An isoleucine on a surface loop is the most distinctive residue of this site, a greasy side chain that a binder can surround with its own. It belongs to the target, a ferredoxin from Pseudomonadota, and the partner we follow is a 93-residue minibinder. Every structure and outcome here is computed, and none has been tested in the laboratory.

Target sequence: MSTLTIMPSGKTVEVEAGTNLLQAILDAGEKLISKCGGDAKCGACHLFLTGGRKGVSKMTPAENAKLDTLIGIGSKSRLACQMTLLGTEPVTVELLGALSG

Starting binder: SNFAIDAARRIAREIRSGTLKRIELRGPAPRGFSKEAFIEMARREFPNFRPIPGRIDTKGRTVYSFISKDYKYAISFYLDKNGELTARAERNQ

Co-folded model of the target and the binder:
């Protein structure tokens, strides 16, 4: 068990090793947009990994390539659907949802 | 002429007017273009946007990104090793 902190709401949940991060976020009651087919689903789940890099699985070449199709990416960008929580340390993420006007 | 400034100003105009959906512009980077010079230009043209720590993409380009504080808009500038700059921006939904 380890702590996942979801910003900006500040919500914290305890998660088991092997948990998919997108699923953990949805199970915590947070909104993360999933509108896309195979590849754009992952694109819609773009977030920033702001803490606990060792607490999540490493980025694969496929995830890295998918991120390159997105605008607004940076060194902390990950795709939640491609992330597995390892249970080795607390993890903090920042959701990047678009707000409707 | 300075393509980076011109591209930034065009993107800023389309955001202010509410007409931006998605844009891609390409042109030469100014000589001596640096991370610091880019950040200064972007802060001047996008004062209400948050800079994102940069990355190297899979094509070896340096990526400089900004997002609006409400997450409604995203902007990325890509500098390749040949000195070409690509500017992309979109309104998120």
């Amino acid at each position: 068990m380890s702590t996942l902190t979801i910003m900006p709401s500040g919500k914290t949940v305890e998660v088991e090793a092997g948990t998919n991060l997108l699923q953990a976020i949805l199970d915590a009651g947070e909104k993360l947009i999933s509108k896309c087919g195979g590849d754009a689903k992952c694109g819609a789940c773009h977030l920033f990994l702001t803490g606990g890099r060792k607490g999540v699985s490493k980025m694969t070449p496929a995830e890295n390539a998918k991120l390159d199709t997105l605008i607004g990416i940076g060194s902390k960008s990950r795709l939640a659907c491609q992330m597995t929580l390892l249970g080795t340390e607390p993890v903090t993420v920042e959701l990047l949802g678009a707000l409707s006007g | 002429s300075n393509f980076a400034i011109d591209a930034a100003r065009r993107i800023a105009r389309e955001i202010r007017s509410g007409t931006l959906k998605r844009i891609e512009l390409r042109g030469p980077a100014p000589r001596g273009f640096s991370k610091e010079a880019f950040i200064e230009m972007a802060r001047r043209e996008f004062p209400n946007f948050r800079p994102i720590p940069g990355r190297i993409d899979t094509k070896g380009r340096t990526v400089y990104s900004f997002i609006s504080k409400d997450y409604k808009y995203a902007i990325s500038f890509y500098l390749d090793k040949n000195g070409e700059l690509t500017a992309r921006a979109e309104r998120n939904q």

The binder lays a β-sheet across the target loop that contains this isoleucine, Ile71. Nearby, the target offers the aromatic ring of Phe48 and the negative charges of Asp68 and Glu94. All changes are made in the binder, and each mutant is compared with the working design, the best one so far.

## Position 58

Thr58Ala greatly reduces predicted binding. In the starting design, this loop threonine rests against the target's Asn64 and Asp68 and hydrogen-bonds to Asp68 through both side chain and backbone. Alanine has no hydroxyl and less surface, which probably explains the loss, although the mutant cannot be placed reliably on the target.

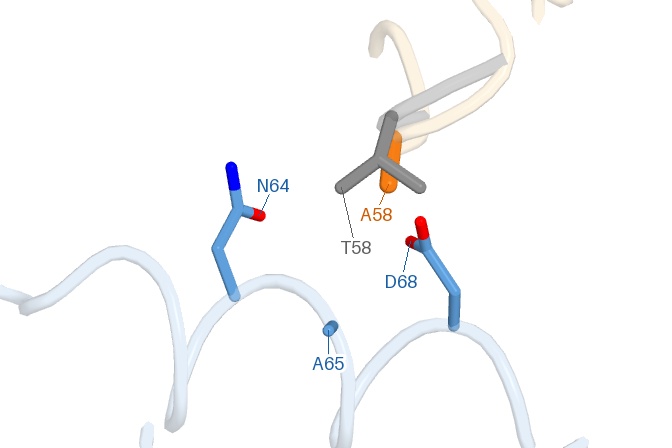
Thr58Ala overlaid on the earlier design's pose near target Asn64 and Asp68, with the old side chain gray, the new one orange and target residues blue. The close-ups each come from a single predicted structure, whose polar contacts are dashed; a bond that most other predictions lack is treated as absent in the text.

## Positions 50 and 55

Arg50Lys/Arg55Glu is predicted to destabilize the complex severely. The binder's Arg50 forms a salt bridge with target Glu94, while Arg55 pairs with Asp68, hydrogen-bonds to Asn64 and lies along Ile73 and Gly74. No dependable binding mode emerges for the mutant. Lysine keeps its charge whereas glutamate would face an acid, so the reversal is the likelier cause, but neither change is tested alone.

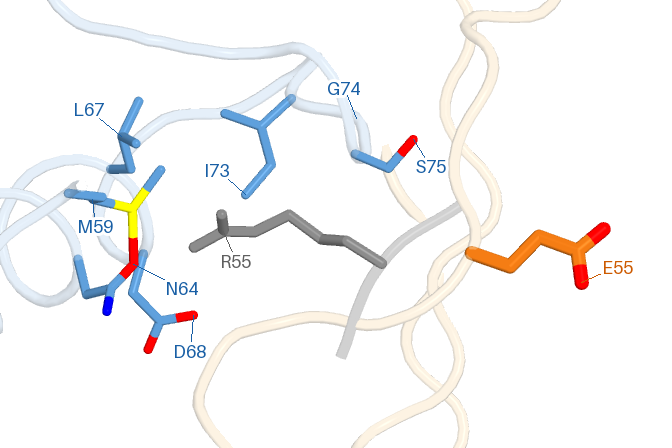
Arg55Glu with target Asn64, Asp68, Ile73 and Gly74.

## Positions 57 and 88

With Asp57Glu/Arg88Lys, predicted binding is essentially unchanged. Both changes conserve charge: Glu57 still sits close to the like-charged Asp68 of the target, and Lys88 touches target Ile71 as the arginine does. The working design stays as it is.

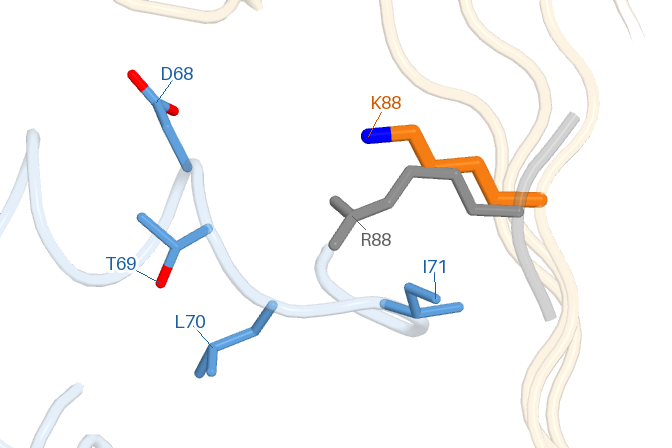
Arg88Lys beside target Thr69, Leu70 and Ile71.

## Positions 59 and 75

Lys59Ile/Ile75Leu leaves predicted binding about the same. The binder's Lys59 only grazes target Asp68, and isoleucine there makes no lasting contact. Position 75 brushes target Ile71 and Gly72 with either side chain. Such marginal contacts apparently leave little to gain or lose, and neither change is kept.

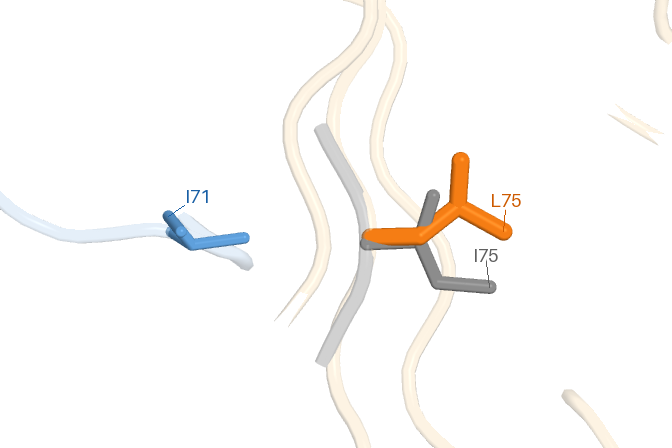
Ile75Leu near target Ile71.

## Position 90

Glu90Lys makes no appreciable difference to predicted binding and is not adopted here. Both side chains lean on target Ile71, presumably with their hydrocarbon stems, which would explain why the charge can be reversed. Elsewhere, the binder's Tyr71 reaches target Leu99 without evident benefit.

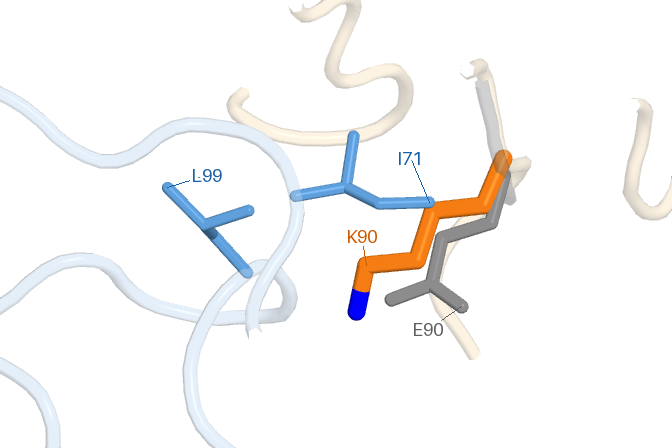
Glu90Lys with target Ile71 and Leu99.

## Positions 74 and 90

For Ala74Asp/Glu90Asp, predicted binding is sharply reduced. Both original residues touch target Ile71, and the mutant has no trustworthy placement. Aspartate carries its charge close to the backbone, with little hydrocarbon to offer an isoleucine. The cost of shielding such a charge from water is a plausible reason, at either position or both.

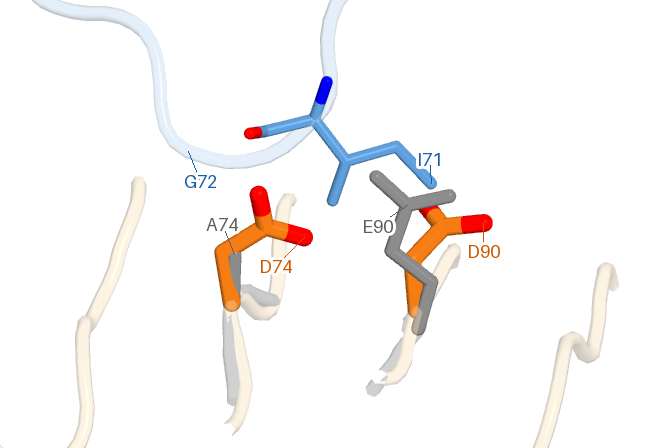
Ala74Asp/Glu90Asp overlaid on the earlier design's pose, by target Ile71 and Gly72.

## Positions 54 and 90

Gly54Thr/Glu90Lys is predicted to stabilize the complex and becomes the working design. Where the binder's Gly54 hardly meets target Ser75, Thr54 hydrogen-bonds to it through the backbone. Lys90 keeps the contact with target Ile71. Since Glu90Lys alone is neutral, the gain probably comes from Thr54, perhaps because threonine is less flexible than glycine and holds the loop in a bonding shape.

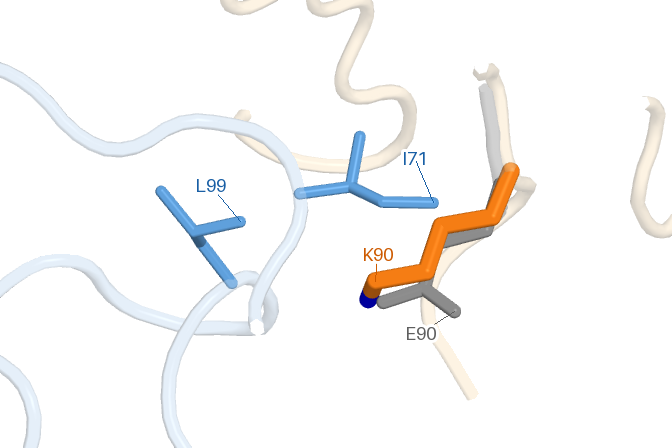
Glu90Lys with target Ile71 and Leu99.

## Positions 89 and 90

Ala89Lys/Lys90Glu reduces predicted binding by a wide margin. In the working design, Lys90 lies against target Ile71 and Ala89 only skims it; the mutant's position on the target is uncertain. Glutamate at 90 is tolerated in the starting design, so suspicion falls on Lys89, which may be too large for its place on the strand. The contacts do not settle this.

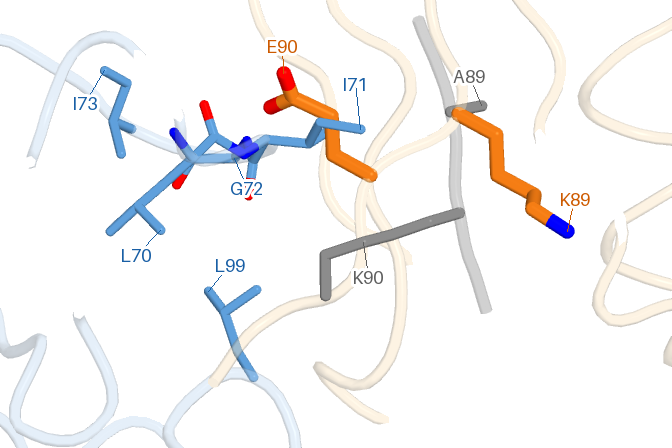
Ala89Lys/Lys90Glu overlaid on the earlier design's pose, near target Ile71 and Leu99.

## Positions 71 and 88

Tyr71Ser/Arg88Trp is predicted to destabilize the complex strongly. The binder's Tyr71 hydrogen-bonds to target Glu94 and sets its ring against Leu96 and Leu99. Serine gives all this up for a hydrogen bond to the Leu96 backbone, while Trp88 still touches target Ile71. The missing ring is the visible loss, though the bulky tryptophan may share responsibility.

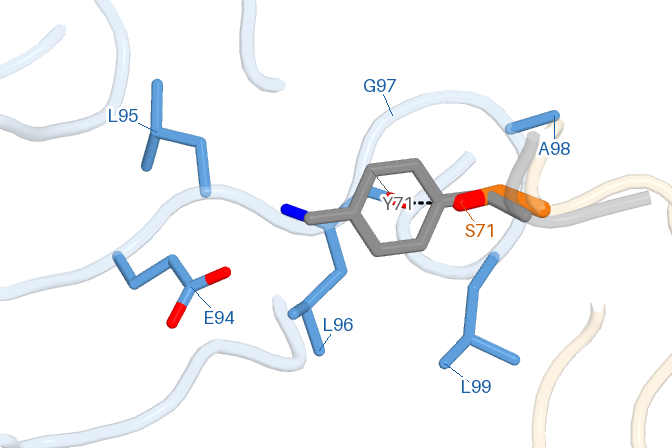
Tyr71Ser with target Glu94, Leu96 and Leu99.

## Positions 22 and 55

Predicted binding is much reduced by Arg22Lys/Arg55Ile. Position 22 stays at the fringe of target Ile71. Ile55 still covers target Ile73 and Gly74, but it cannot reproduce the arginine's bonds to Asn64 and Asp68, and the binder's Pro53 and Thr54 also lose hydrogen bonds to Ser75. This suggests that hydrophobic contact alone is not enough at 55.

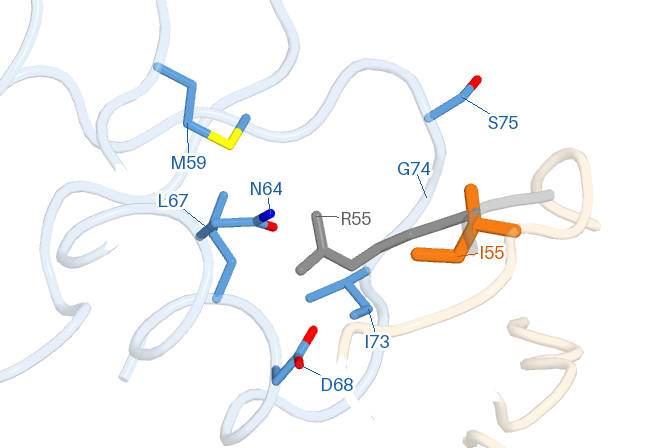
Arg55Ile with target Asn64, Asp68, Ile73, Gly74 and Ser75.

## Positions 53 and 93

With Pro53Trp/Gln93Phe, predicted binding is improved, and both changes are carried forward. Trp53 keeps the proline's backbone hydrogen bond to target Ser75 and spreads its broad ring against Phe48 and Lys76. Gln93 only brushes target Ala98, and Phe93 has no persistent contact. Some binder contacts with Ala98 and Leu99 lapse. The tryptophan's added surface is the natural explanation for the gain, but it is not tested separately.

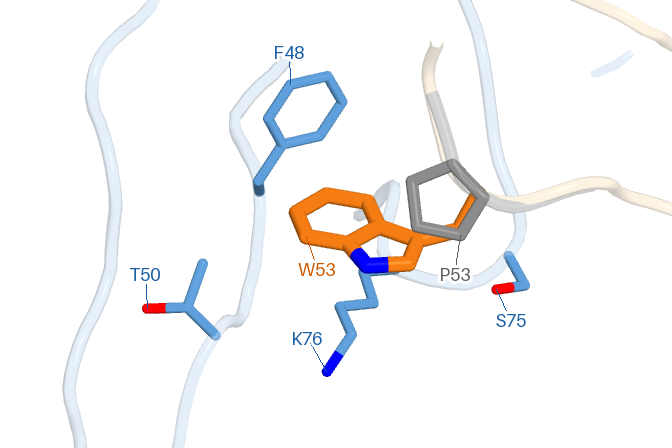
Pro53Trp with target Phe48, Thr50, Ser75 and Lys76.

## Positions 65 and 91

Ser65Val/Arg91Leu reduces predicted binding. The binder's Ser65 sits against target Gly72 and hydrogen-bonds to the backbone of Ile73; valine keeps the contact but has no hydroxyl for the bond. The binder's Tyr78 also loses its bond to the backbone of target Leu70. Position 91 stays clear of the target in both designs, so the missing hydroxyl is the more likely cause.

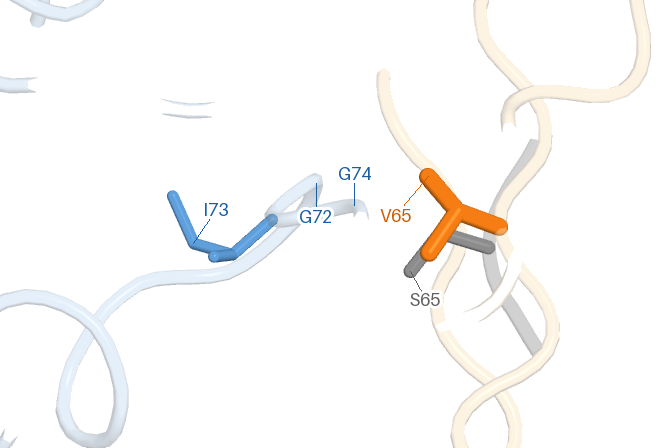
Ser65Val beside target Gly72, Ile73 and Gly74.

## Position 92

Asn92Ser improves predicted binding and joins the working design. The asparagine makes only glancing contact with target Leu99, whereas serine settles against both Ala98 and Leu99. The binder's Ile67 and Ala74 now reach Leu99 too, and Trp53 reaches target Thr50. The smaller side chain seems to let the surfaces fit more closely.

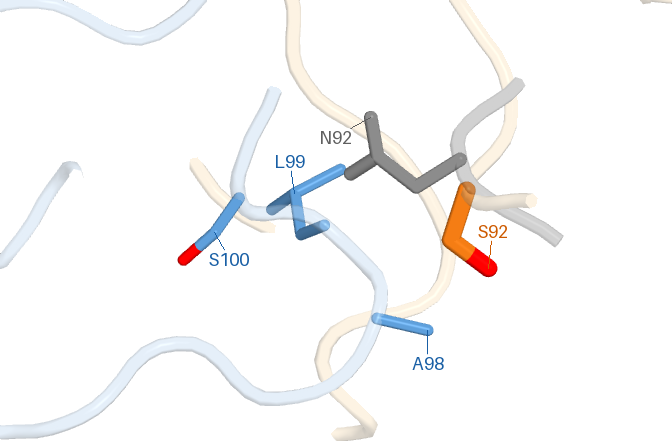
Asn92Ser with target Ala98, Leu99 and Ser100.

## Position 67

Ile67Ser is predicted to destabilize the complex greatly. From the binder's fourth strand, Ile67 touches the target's Phe48, Gly72 and Leu99, and serine maintains none of these contacts. The Trp53 contact with target Thr50 and the Ala74 contact with target Leu99 go as well. A small polar residue probably leaves a gap in this hydrophobic cluster.

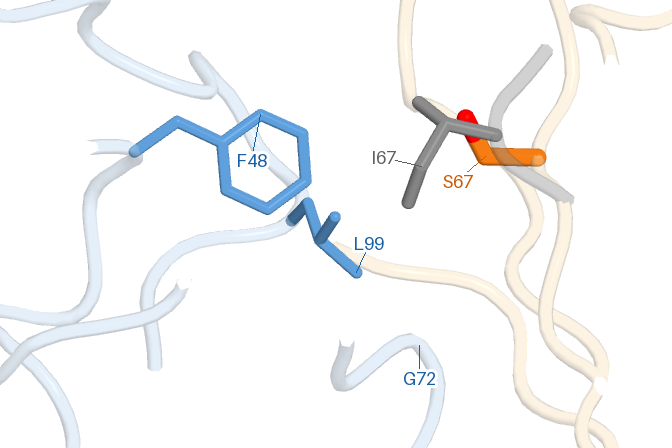
Ile67Ser with target Phe48, Gly72 and Leu99.

## Positions 52 and 88

Ile52Phe/Arg88Asn brings a large reduction in predicted binding. The binder's Ile52 rests on target Phe48, but phenylalanine loses that contact, and neighboring Trp53 and Thr54 lose hydrogen bonds to Ser75. Asn88 still touches target Ile71 but lacks the arginine's bond to the Thr69 backbone. A ring that displaces the loop and a side chain that falls short could both contribute.

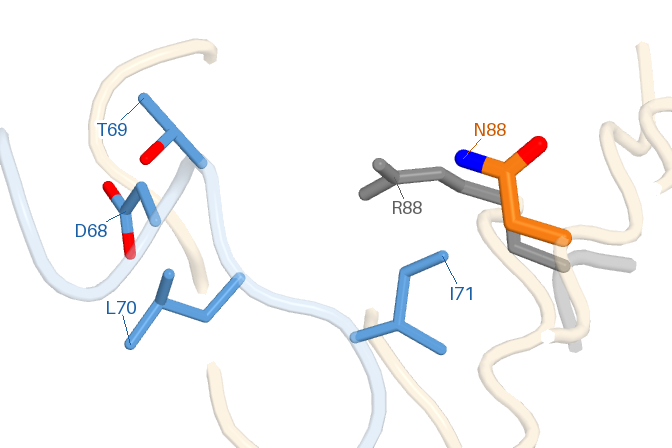
Arg88Asn beside target Thr69, Leu70 and Ile71.

## Positions 55 and 67

Under Arg55Lys/Ile67Val, predicted binding is about unchanged, and the working design stands. Lys55 keeps a hydrogen bond to target Asn64 and lies along Ile73, Gly74 and Ser75, though the Asp68 salt bridge is gone. Val67 retains only target Leu99. The contacts alone would suggest a loss; keeping a positive charge at 55 and a hydrophobic group at 67 may be sufficient.

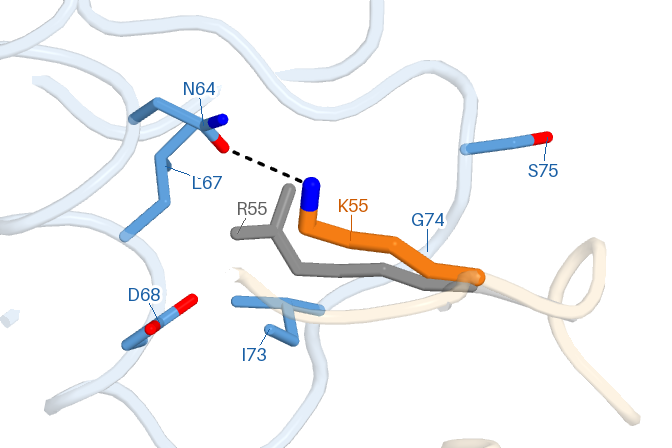
Arg55Lys with target Asn64, Asp68, Ile73, Gly74 and Ser75.

## Positions 55 and 57

Arg55Met/Asp57Ala is predicted to destabilize the complex badly. Neither new residue stays in touch with the target, and the binder's Trp53 loses its hold on Thr50, Ser75 and Lys76. Removing Asp57 might be expected to relieve repulsion from target Asp68, but any relief is outweighed. Methionine has length without charge or a hydrogen-bond donor, which is plausibly the problem, though the changes are not separated.

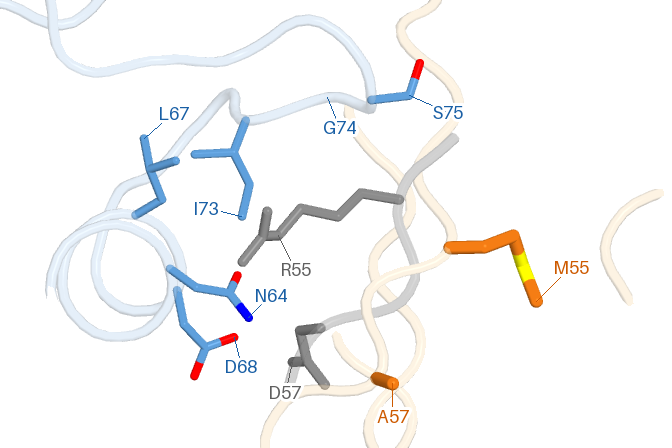
Arg55Met/Asp57Ala with target Asn64, Asp68, Ile73 and Gly74.

## Position 50

With Arg50Trp, predicted binding is far weaker. The salt bridge to target Glu94 disappears, and the tryptophan finds no steady partner. The binder's Ile52 and Trp53 both leave target Phe48, with Trp53 shifting toward Ile73, Gly74 and Ser75. Lost charge, added bulk or both appear to unseat the neighboring loop.

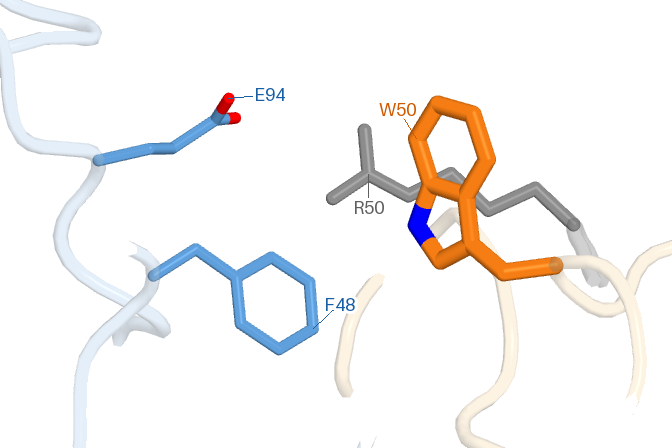
Arg50Trp with target Phe48 and Glu94.

## Positions 50 and 55

Arg50Trp/Arg55His likewise reduces predicted binding heavily, and the mutant cannot be positioned with any certainty. It replaces the arginines that pair with target Glu94 and Asp68. Histidine is shorter and mostly uncharged, so it is an unlikely substitute at 55, but Arg50Trp is already very costly alone and the histidine's share is unknown.

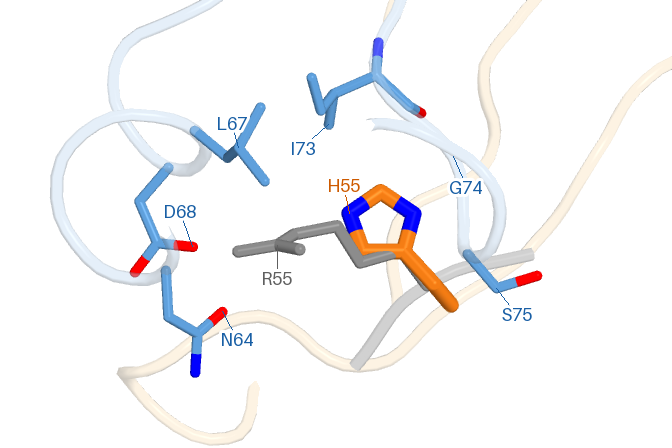
Arg55His overlaid on the earlier design's pose, near target Asn64, Asp68, Ile73 and Gly74.

## What the target asks of a binder

The best design overall carries Pro53Trp/Gly54Thr/Glu90Lys/Asn92Ser/Gln93Phe. Its predicted binding is greatly improved over the start, and its interface is modelled with confidence.

Final binder: SNFAIDAARRIAREIRSGTLKRIELRGPAPRGFSKEAFIEMARREFPNFRPIWTRIDTKGRTVYSFISKDYKYAISFYLDKNGELTARAKRSF

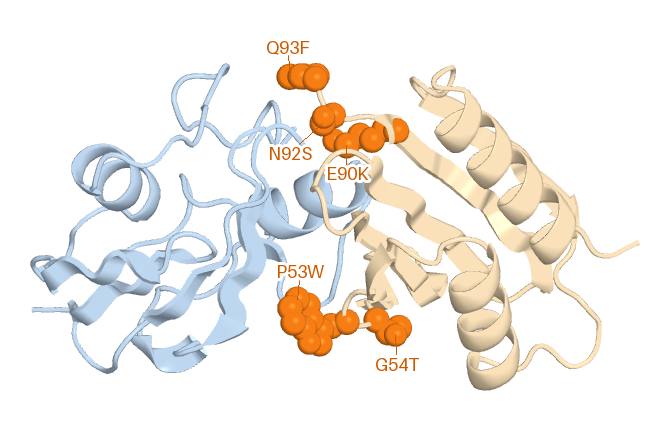
The whole final complex, with the target pale blue, the binder pale orange and the side chains that differ from the start as orange spheres.

The predictions favor long, positive side chains facing the target's acids: arginine at binder position 50 for Glu94, and arginine or possibly lysine at 55 near Asn64 and Asp68. They also favor well-placed hydroxyls, with Thr58 at target Asp68 and, less certainly, Ser65 at the Ile73 backbone and Tyr71 at Glu94. Threonine at 54 appears to help the binder's backbone meet target Ser75.

Around the target's Phe48 and Leu99, the preference is for hydrophobic residues that fit: isoleucine at binder position 52, tryptophan at 53, and isoleucine or perhaps valine at 67, with a small serine at 92. Target Ile71 is well served by alanine at 74 and the long stems of arginine or lysine at 88 and lysine at 90.

The clearest things to avoid, each predicted to be costly alone, are tryptophan at 50, alanine at 58 and serine at 67. Paired changes also caution against neutral or acidic residues at 55, aspartates beside target Ile71, and added bulk at 52 or 89.